Engineer: The target is a colicin immunity protein from Enterobacterales.

Target sequence: MSIYLKDYIDSFIEKKITADEFADSYMSKWKCERDGNLLEKDEDHLSELLSSTFCLADMYNPDDDREEYELNEDQLRDGINKLVLDYLTKK

Starting nanobody, numbered sequentially: QVQLVESGGGLVQAGGSLRLSCAASGYIDSIDILGWFRQAPGKEREGVAAMYIRYGNPLYADSVKGRFTISRDKGKNTVYLQMDSLKPEDTATYYCAAETETSIRNYGFHWGQGTQVTVSS

Structure prediction before any mutation:
Amino acid sequence: MSIYLKDYIDSFIEKKITADEFADSYMSKWKCERDGNLLEKDEDHLSELLSSTFCLADMYNPDDDREEYELNEDQLRDGINKLVLDYLTKK
Amino acid sequence: QVQLVESGGGLVQAGGSLRLSCAASGYIDSIDILGWFRQAPGKEREGVAAMYIRYGNPLYADSVKGRFTISRDKGKNTVYLQMDSLKPEDTATYYCAAETETSIRNYGFHWGQGTQVTVSS
Repeated sequence: MSIYLKDYIDSFIEKKITADEFADSYMSKWKCERDGNLLEKDEDHLSELLSSTFCLADMYNPDDDREEYELNEDQLRDGINKLVLDYLTKK
Repeated sequence: QVQLVESGGGLVQAGGSLRLSCAASGYIDSIDILGWFRQAPGKEREGVAAMYIRYGNPLYADSVKGRFTISRDKGKNTVYLQMDSLKPEDTATYYCAAETETSIRNYGFHWGQGTQVTVSS
């Protein structure tokens, strides 16, 4: 059974998958849904959550050579936590 | 289908504590996230704290980190918000809310009636 982008976010926050697994799988799935025109079917607030999460995942770098704008695992998780709380607030 | 009932609000002096409760009933198996939101007069609603119910993973707004703690009663589908070191800025109506997942890509949102928290200086 396929996992929707929101389910990936939930799994990462619940610590069921690692940041490495999340970032790669999430971005790949997001691009697949974009190319299949599935993203435009999402409700506006959900769509904002999913797109903003892609931006954070794109900035994730697990290695010590991280640039200042890049995120380690804790920063990625904290950023996504804030995005989810903002999403719920707007519902 | 899902009903949320808040309790525990009141008047407290700055530096004091309150504990809010949110009891969920109805089709509670569909609840993914339960959380607390607040709105002061003339301000936009803001998220305070939320919890992924199955595994108990908490989320906090930066403004309350270290002061507020969300927790749950495992057997009763009740979440609590322990509010410590309260400030006048915390004065608001506090709402409990739930996100439910009814089918793939279908999310419902359910809101309680709210409970008033007033923090005097």

No binder here has been made or tested, so all structures and outcomes are predictions.

Could Tyr55→Glu in the binder wreck binding?

Analyst: Yes, predicted binding is far worse. This CDR2 tyrosine rests against the target's Glu14 and Lys16, and the candidate has no reliable placement. Glutamate may be repelled by Glu14.

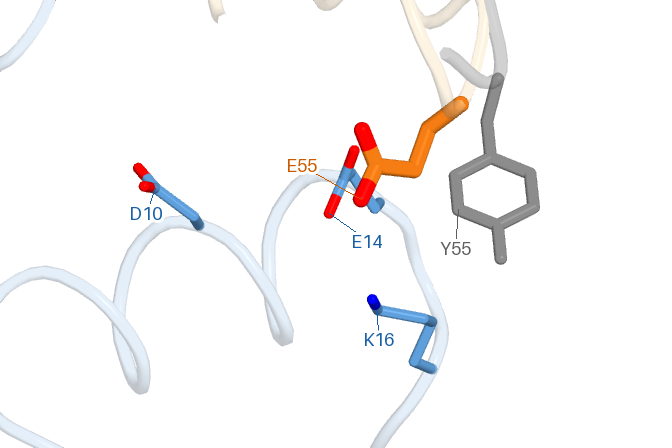
Tyr55→Glu overlaid on the earlier pose near target Glu14 and Lys16, with the old side chain gray, the new orange and target residues blue. The close-ups each come from a single predicted structure, whose polar contacts are dashed; the text goes by what most predictions agree on, which may be fewer bonds.

Engineer: How does Tyr107→Arg compare with the reference?

Analyst: Predicted binding is about the same. This CDR3 position trades packing against target Lys6 and Leu46 for a salt bridge to Asp7, perhaps offset by repulsion from Lys6.

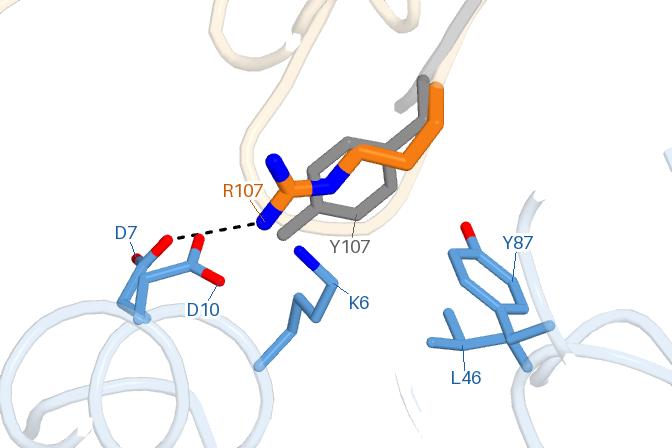
Tyr107→Arg with target Lys6, Asp7 and Leu46.

Engineer: What does Ile104→Phe do to complex formation?

Analyst: It is predicted to have little effect. The CDR3 isoleucine touches target Tyr4, while phenylalanine finds no lasting partner, so that contact seems dispensable.

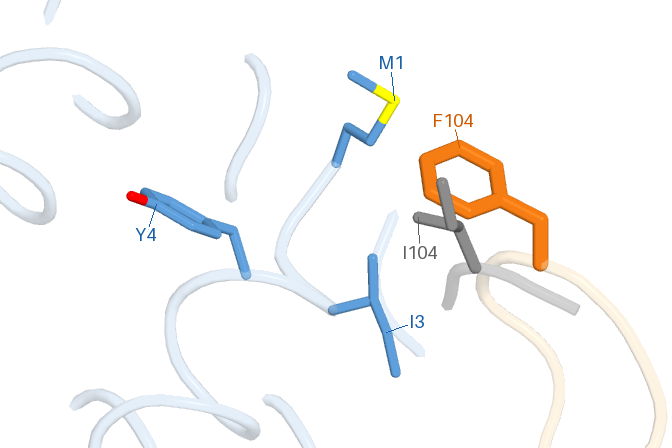
Ile104→Phe near target Tyr4.

Engineer: Is Tyr52→His/Phe109→Tyr favourable?

Analyst: No, it is predicted to be strongly unfavourable, leaving the pose uncertain. In the reference, CDR2's Tyr52 hydrogen-bonds to target Asp10 and lies against Ile13 and Glu14, while CDR3's Phe109 meets target Tyr87, Leu88 and Lys91. Either edit could be responsible.

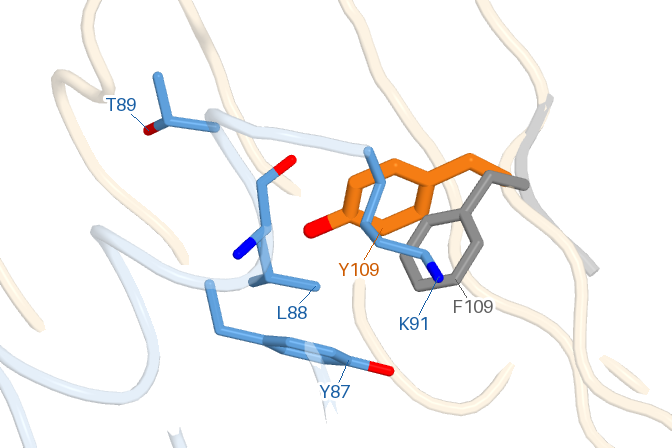
Phe109→Tyr overlaid on the earlier pose near target Tyr87, Leu88 and Lys91.

Engineer: Should I worry about Arg105→Ser?

Analyst: Yes, binding is predicted to worsen, with no dependable pose. The CDR3 arginine touches target Tyr4 and forms salt bridges with Glu33 and Asp42, which short, neutral serine cannot replace.

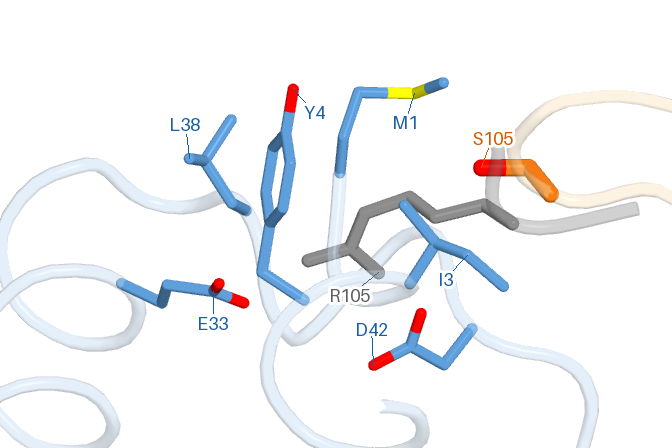
Arg105→Ser with target Tyr4, Glu33 and Asp42.

Engineer: Describe how Glu99→Leu binds.

Analyst: More weakly than the reference, in the prediction, and its placement is unclear. This CDR3 glutamate has a salt bridge to target Lys6, a hydrogen bond to Tyr87 and contact with Leu88. Leucine cannot supply the polar interactions.

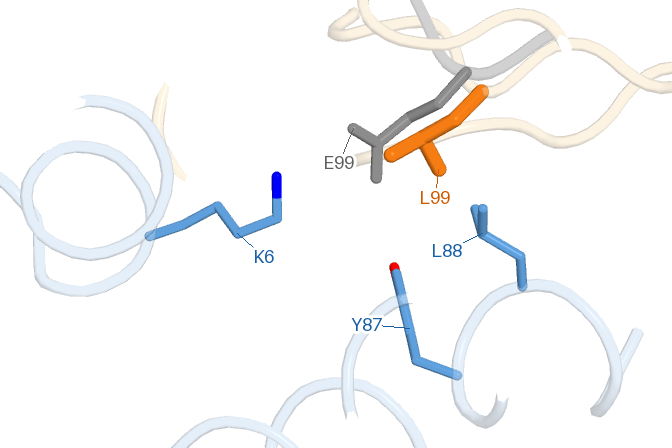
Glu99→Leu with target Lys6, Tyr87 and Leu88.

Engineer: Predict the outcome of Tyr107→Asp/Phe109→Gln.

Analyst: Complex formation should be largely unaffected. Asp107 loses hold of the target, but Gln109 hydrogen-bonds to the backbone of target Leu88 and touches Lys91. The binder's Glu99 and Ser103 also gain bonds to Lys91, possibly compensating.

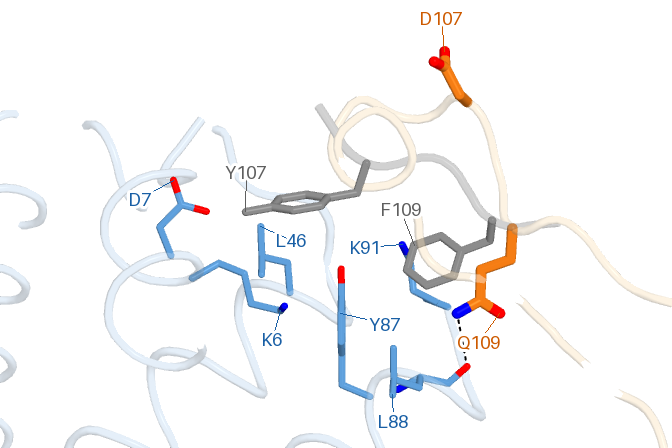
Tyr107→Asp/Phe109→Gln with target Lys6, Leu88 and Lys91.

Engineer: Would Asn57→Val be a favourable change?

Analyst: Yes, it is predicted to help, and it becomes the reference. This CDR2 position gives up a hydrogen bond to target Ile13's backbone but still nestles against Ile13 and Glu14. Nonpolar valine probably suits the isoleucine better.

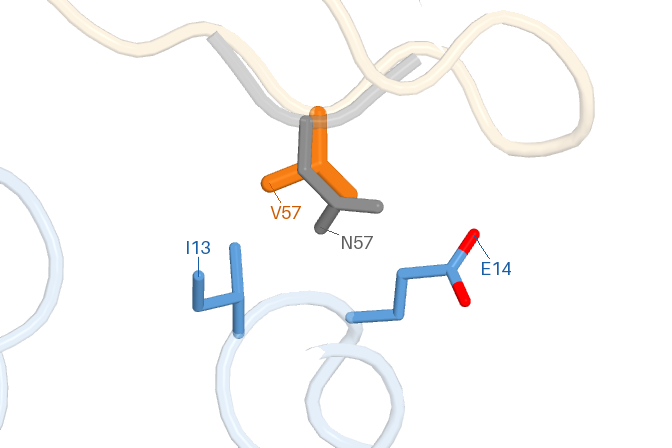
Asn57→Val with target Ile13 and Glu14.

Engineer: Might Tyr52→Ala/Glu99→Asp damage binding?

Analyst: Yes, severely, according to the prediction, and no trustworthy pose emerges. Alanine removes the ring and hydroxyl that engage target Asp10, Ile13 and Glu14, while aspartate shortens the reach toward target Lys6. Their effects cannot be separated here.

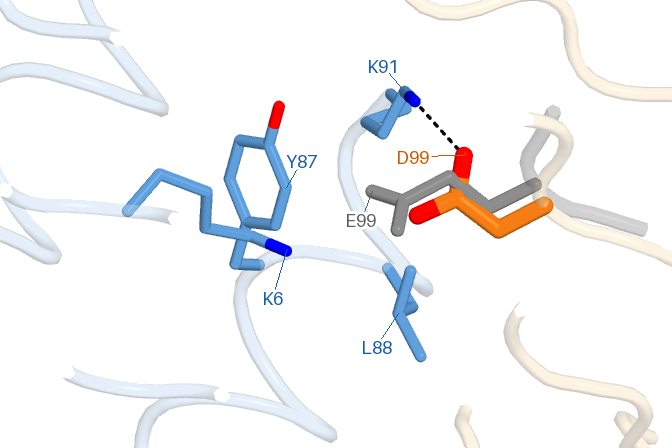
Glu99→Asp with target Lys6, Leu88 and Lys91.

Engineer: How does Phe109→Pro compare?

Analyst: It is expected to bind more weakly. Proline keeps contact with target Lys91 but loses Tyr87 and Leu88. The binder's Arg105 and Tyr107 also lose contacts, suggesting that proline disturbs CDR3.

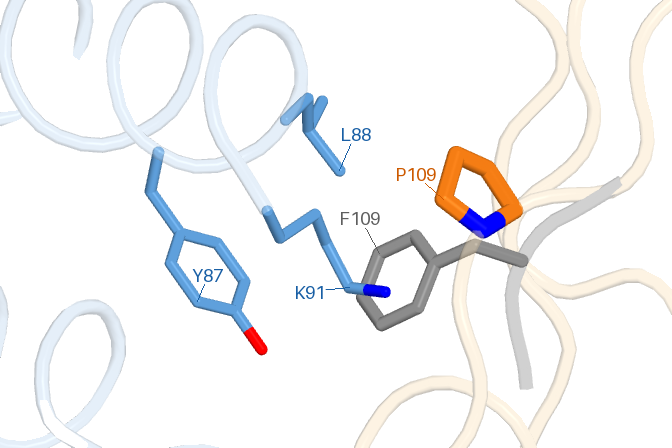
Phe109→Pro with target Tyr87, Leu88 and Lys91.

Engineer: What happens to the complex with Tyr52→Phe/Tyr107→Phe?

Analyst: Its formation is predicted to be disfavoured. Phe52 keeps its packing but cannot hydrogen-bond to target Asp10, whereas Phe107 adds contact with target Tyr4 and Leu46. The lost bond is a plausible cause, though it is not isolated.

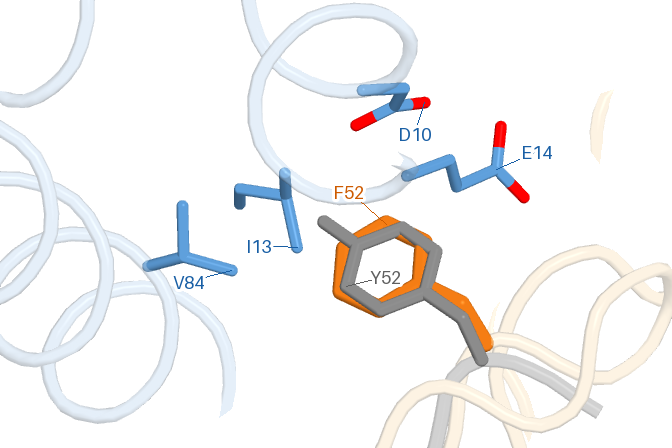
Tyr52→Phe with target Asp10, Ile13 and Glu14.

Engineer: Is Tyr55→Thr favourable?

Analyst: Yes, predicted binding improves, so it joins Val57 in the reference. Tyrosine was by now touching only target Lys16. Threonine instead sits against target Glu14 and hydrogen-bonds to it, and a neutral donor plausibly suits that acid where glutamate did not.

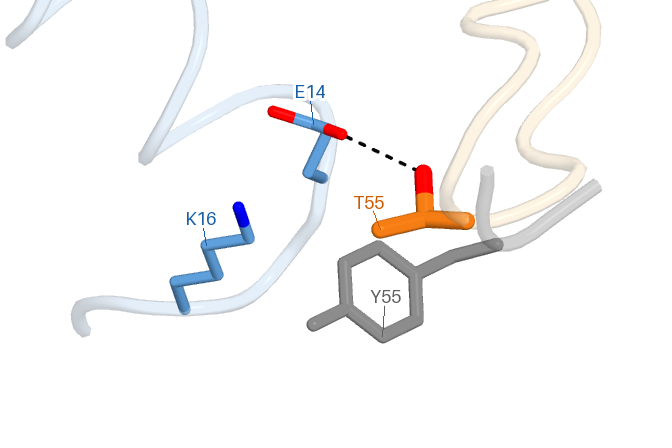
Tyr55→Thr with target Glu14 and Lys16.

Engineer: Is Ile33→Val/Leu59→Glu cause for concern?

Analyst: Yes, predicted binding falls sharply, with no settled pose. CDR1's Ile33 touches target Leu88, and CDR2's Leu59 lies against target Asn81 and Val84. Shortening the former or charging the latter could spoil that packing.

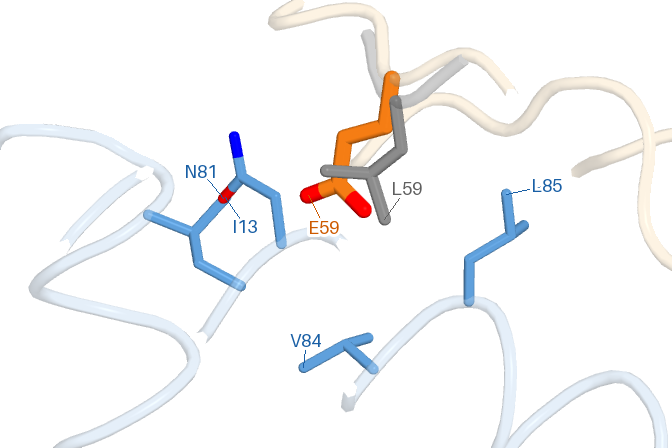
Leu59→Glu overlaid on the earlier pose near target Asn81 and Val84.

Engineer: Describe Glu99→Thr against the reference.

Analyst: It is predicted to bind far more weakly. Threonine loses the bonds to target Lys6 and Tyr87 and only grazes Leu88. Together with the leucine result, this suggests the position needs its negative charge.

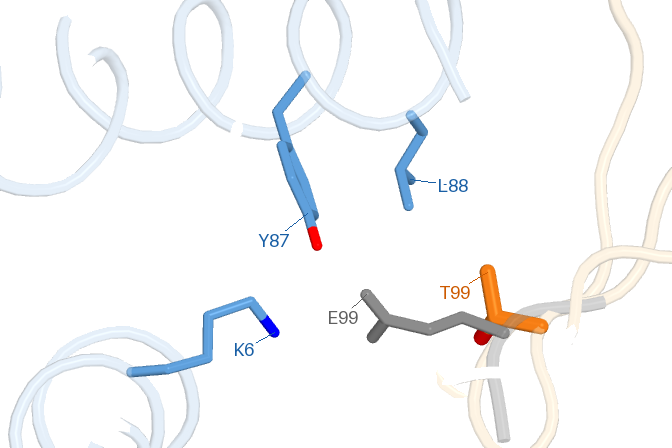
Glu99→Thr with target Lys6, Tyr87 and Leu88.

Engineer: Predict the effect of Ala50→Gly.

Analyst: Complex formation is expected to suffer. This CDR2 alanine only brushes target Leu85 and Leu88, but with glycine those contacts vanish and the binder's Leu59 leaves target Val84. The methyl may fill a gap or steady the backbone.

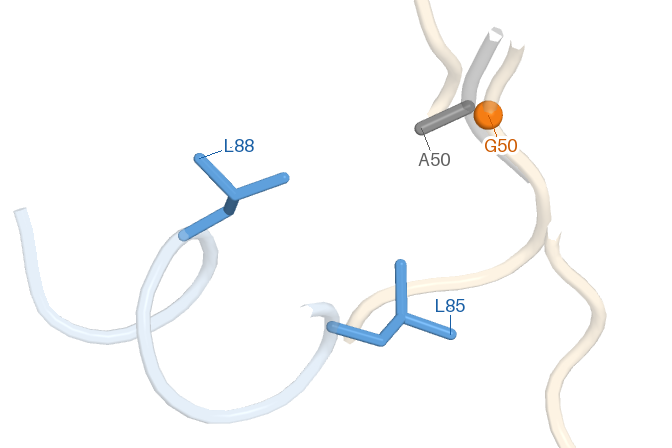
Ala50→Gly with target Leu85 and Leu88.

Engineer: Does Arg105→Lys/Tyr107→Phe favour binding?

Analyst: It is predicted to be neutral. Lys105 drops arginine's current contact with target Met1, and Phe107 keeps target Lys6 but loses Ile3. Those contacts appear to matter little.

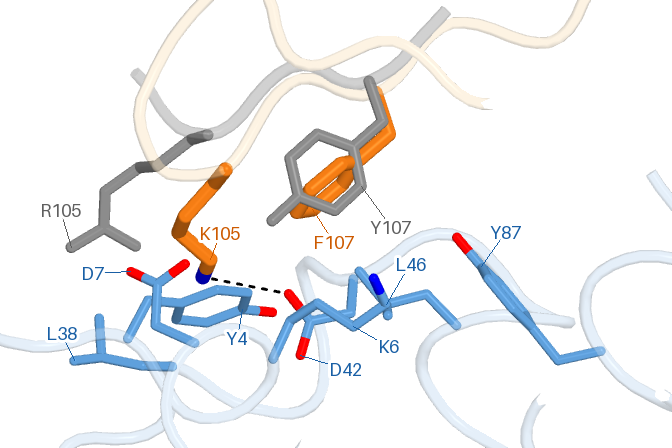
Arg105→Lys/Tyr107→Phe with target Tyr4, Lys6 and Asp42.

Engineer: Could Ile33→Met/Tyr107→Gln hurt?

Analyst: Yes, binding is predicted to weaken. Met33 still meets target Leu88, while Gln107 loses target Ile3 and only skims Lys6, Tyr87 and Lys91. Since other candidates tolerate changes at 107, the contacts leave the cause unclear.

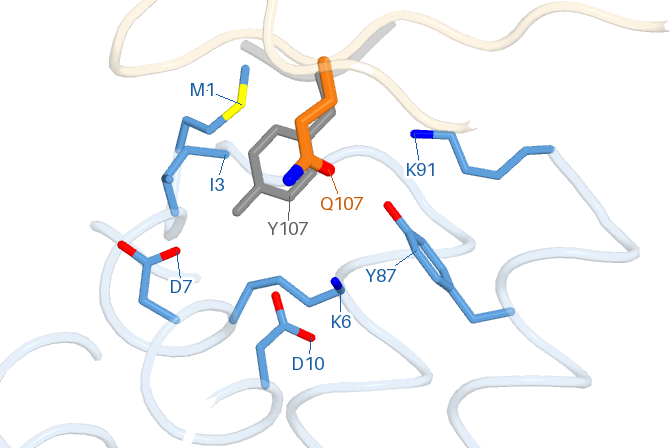
Tyr107→Gln with target Ile3, Lys6, Tyr87 and Lys91.

Engineer: How does Leu59→Lys bind by comparison?

Analyst: Far more weakly, the prediction says, and without a credible pose. Leucine's packing against target Asn81 and Val84 probably needs a nonpolar side chain, which also fits the glutamate candidate.

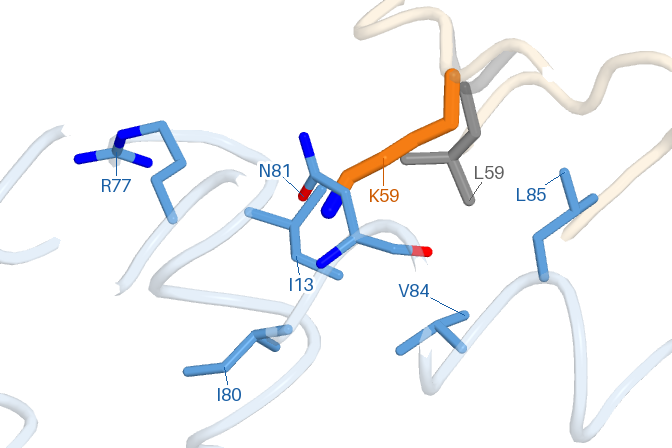
Leu59→Lys overlaid on the earlier pose near target Asn81 and Val84.

Engineer: What would Glu99→Asp/Phe109→Met do to complex formation?

Analyst: It is predicted to be favoured, and both edits enter the reference. Asp99 gives up target Lys6 and Tyr87 for a salt bridge with Lys91, still touching Leu88. Met109 keeps phenylalanine's contacts with target Leu88 and Lys91. Neither edit can be credited alone, but aspartate's viability here casts suspicion on Ala52 in the earlier pairing.

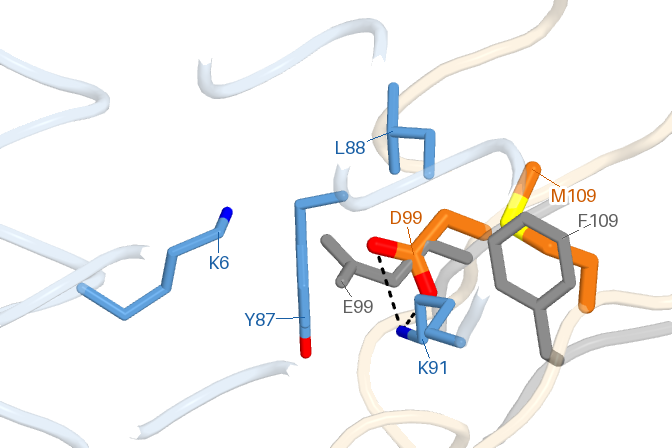
Glu99→Asp/Phe109→Met with target Lys6, Leu88 and Lys91.

Engineer: Which design comes out best overall?

Analyst: The one carrying Tyr55→Thr/Asn57→Val/Glu99→Asp/Phe109→Met. It is predicted to bind far better than the start, with a confidently modelled interface.

Final sequence: QVQLVESGGGLVQAGGSLRLSCAASGYIDSIDILGWFRQAPGKEREGVAAMYIRTGVPLYADSVKGRFTISRDKGKNTVYLQMDSLKPEDTATYYCAADTETSIRNYGMHWGQGTQVTVSS

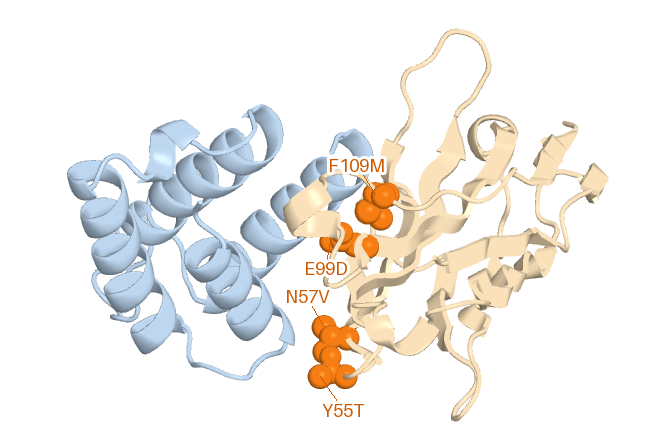
The final complex, target pale blue and binder pale orange, with side chains that differ from the start as orange spheres.

Engineer: What does this target want from a binder?

Analyst: Along the target helix bearing Asp10, Ile13 and Glu14, the predictions favour hydrogen-bond donors for the acids and nonpolar contact for the isoleucine. The binder supplies these with Tyr52, Thr55 and Val57.

Around target Val84 and Leu88, they favour hydrophobic packing from the binder's Ile33, Phe37, Leu59 and Met109, with Ala50 retained and an acid at 99 to pair with a nearby target lysine. The framework contributes too, though no candidate varies it: Arg45 and Gly47 hydrogen-bond to target Thr89, while Asp62 and Lys65 form salt bridges with target Lys82 and Asp78, respectively.

Binder positions 104 and 107 look more forgiving. The predictions argue against glutamate at 55, charge at 59, a neutral residue at 99, glycine at 50, serine at 105 and proline at 109. Replacing Tyr52 also looks risky, although it is only ever changed alongside another edit.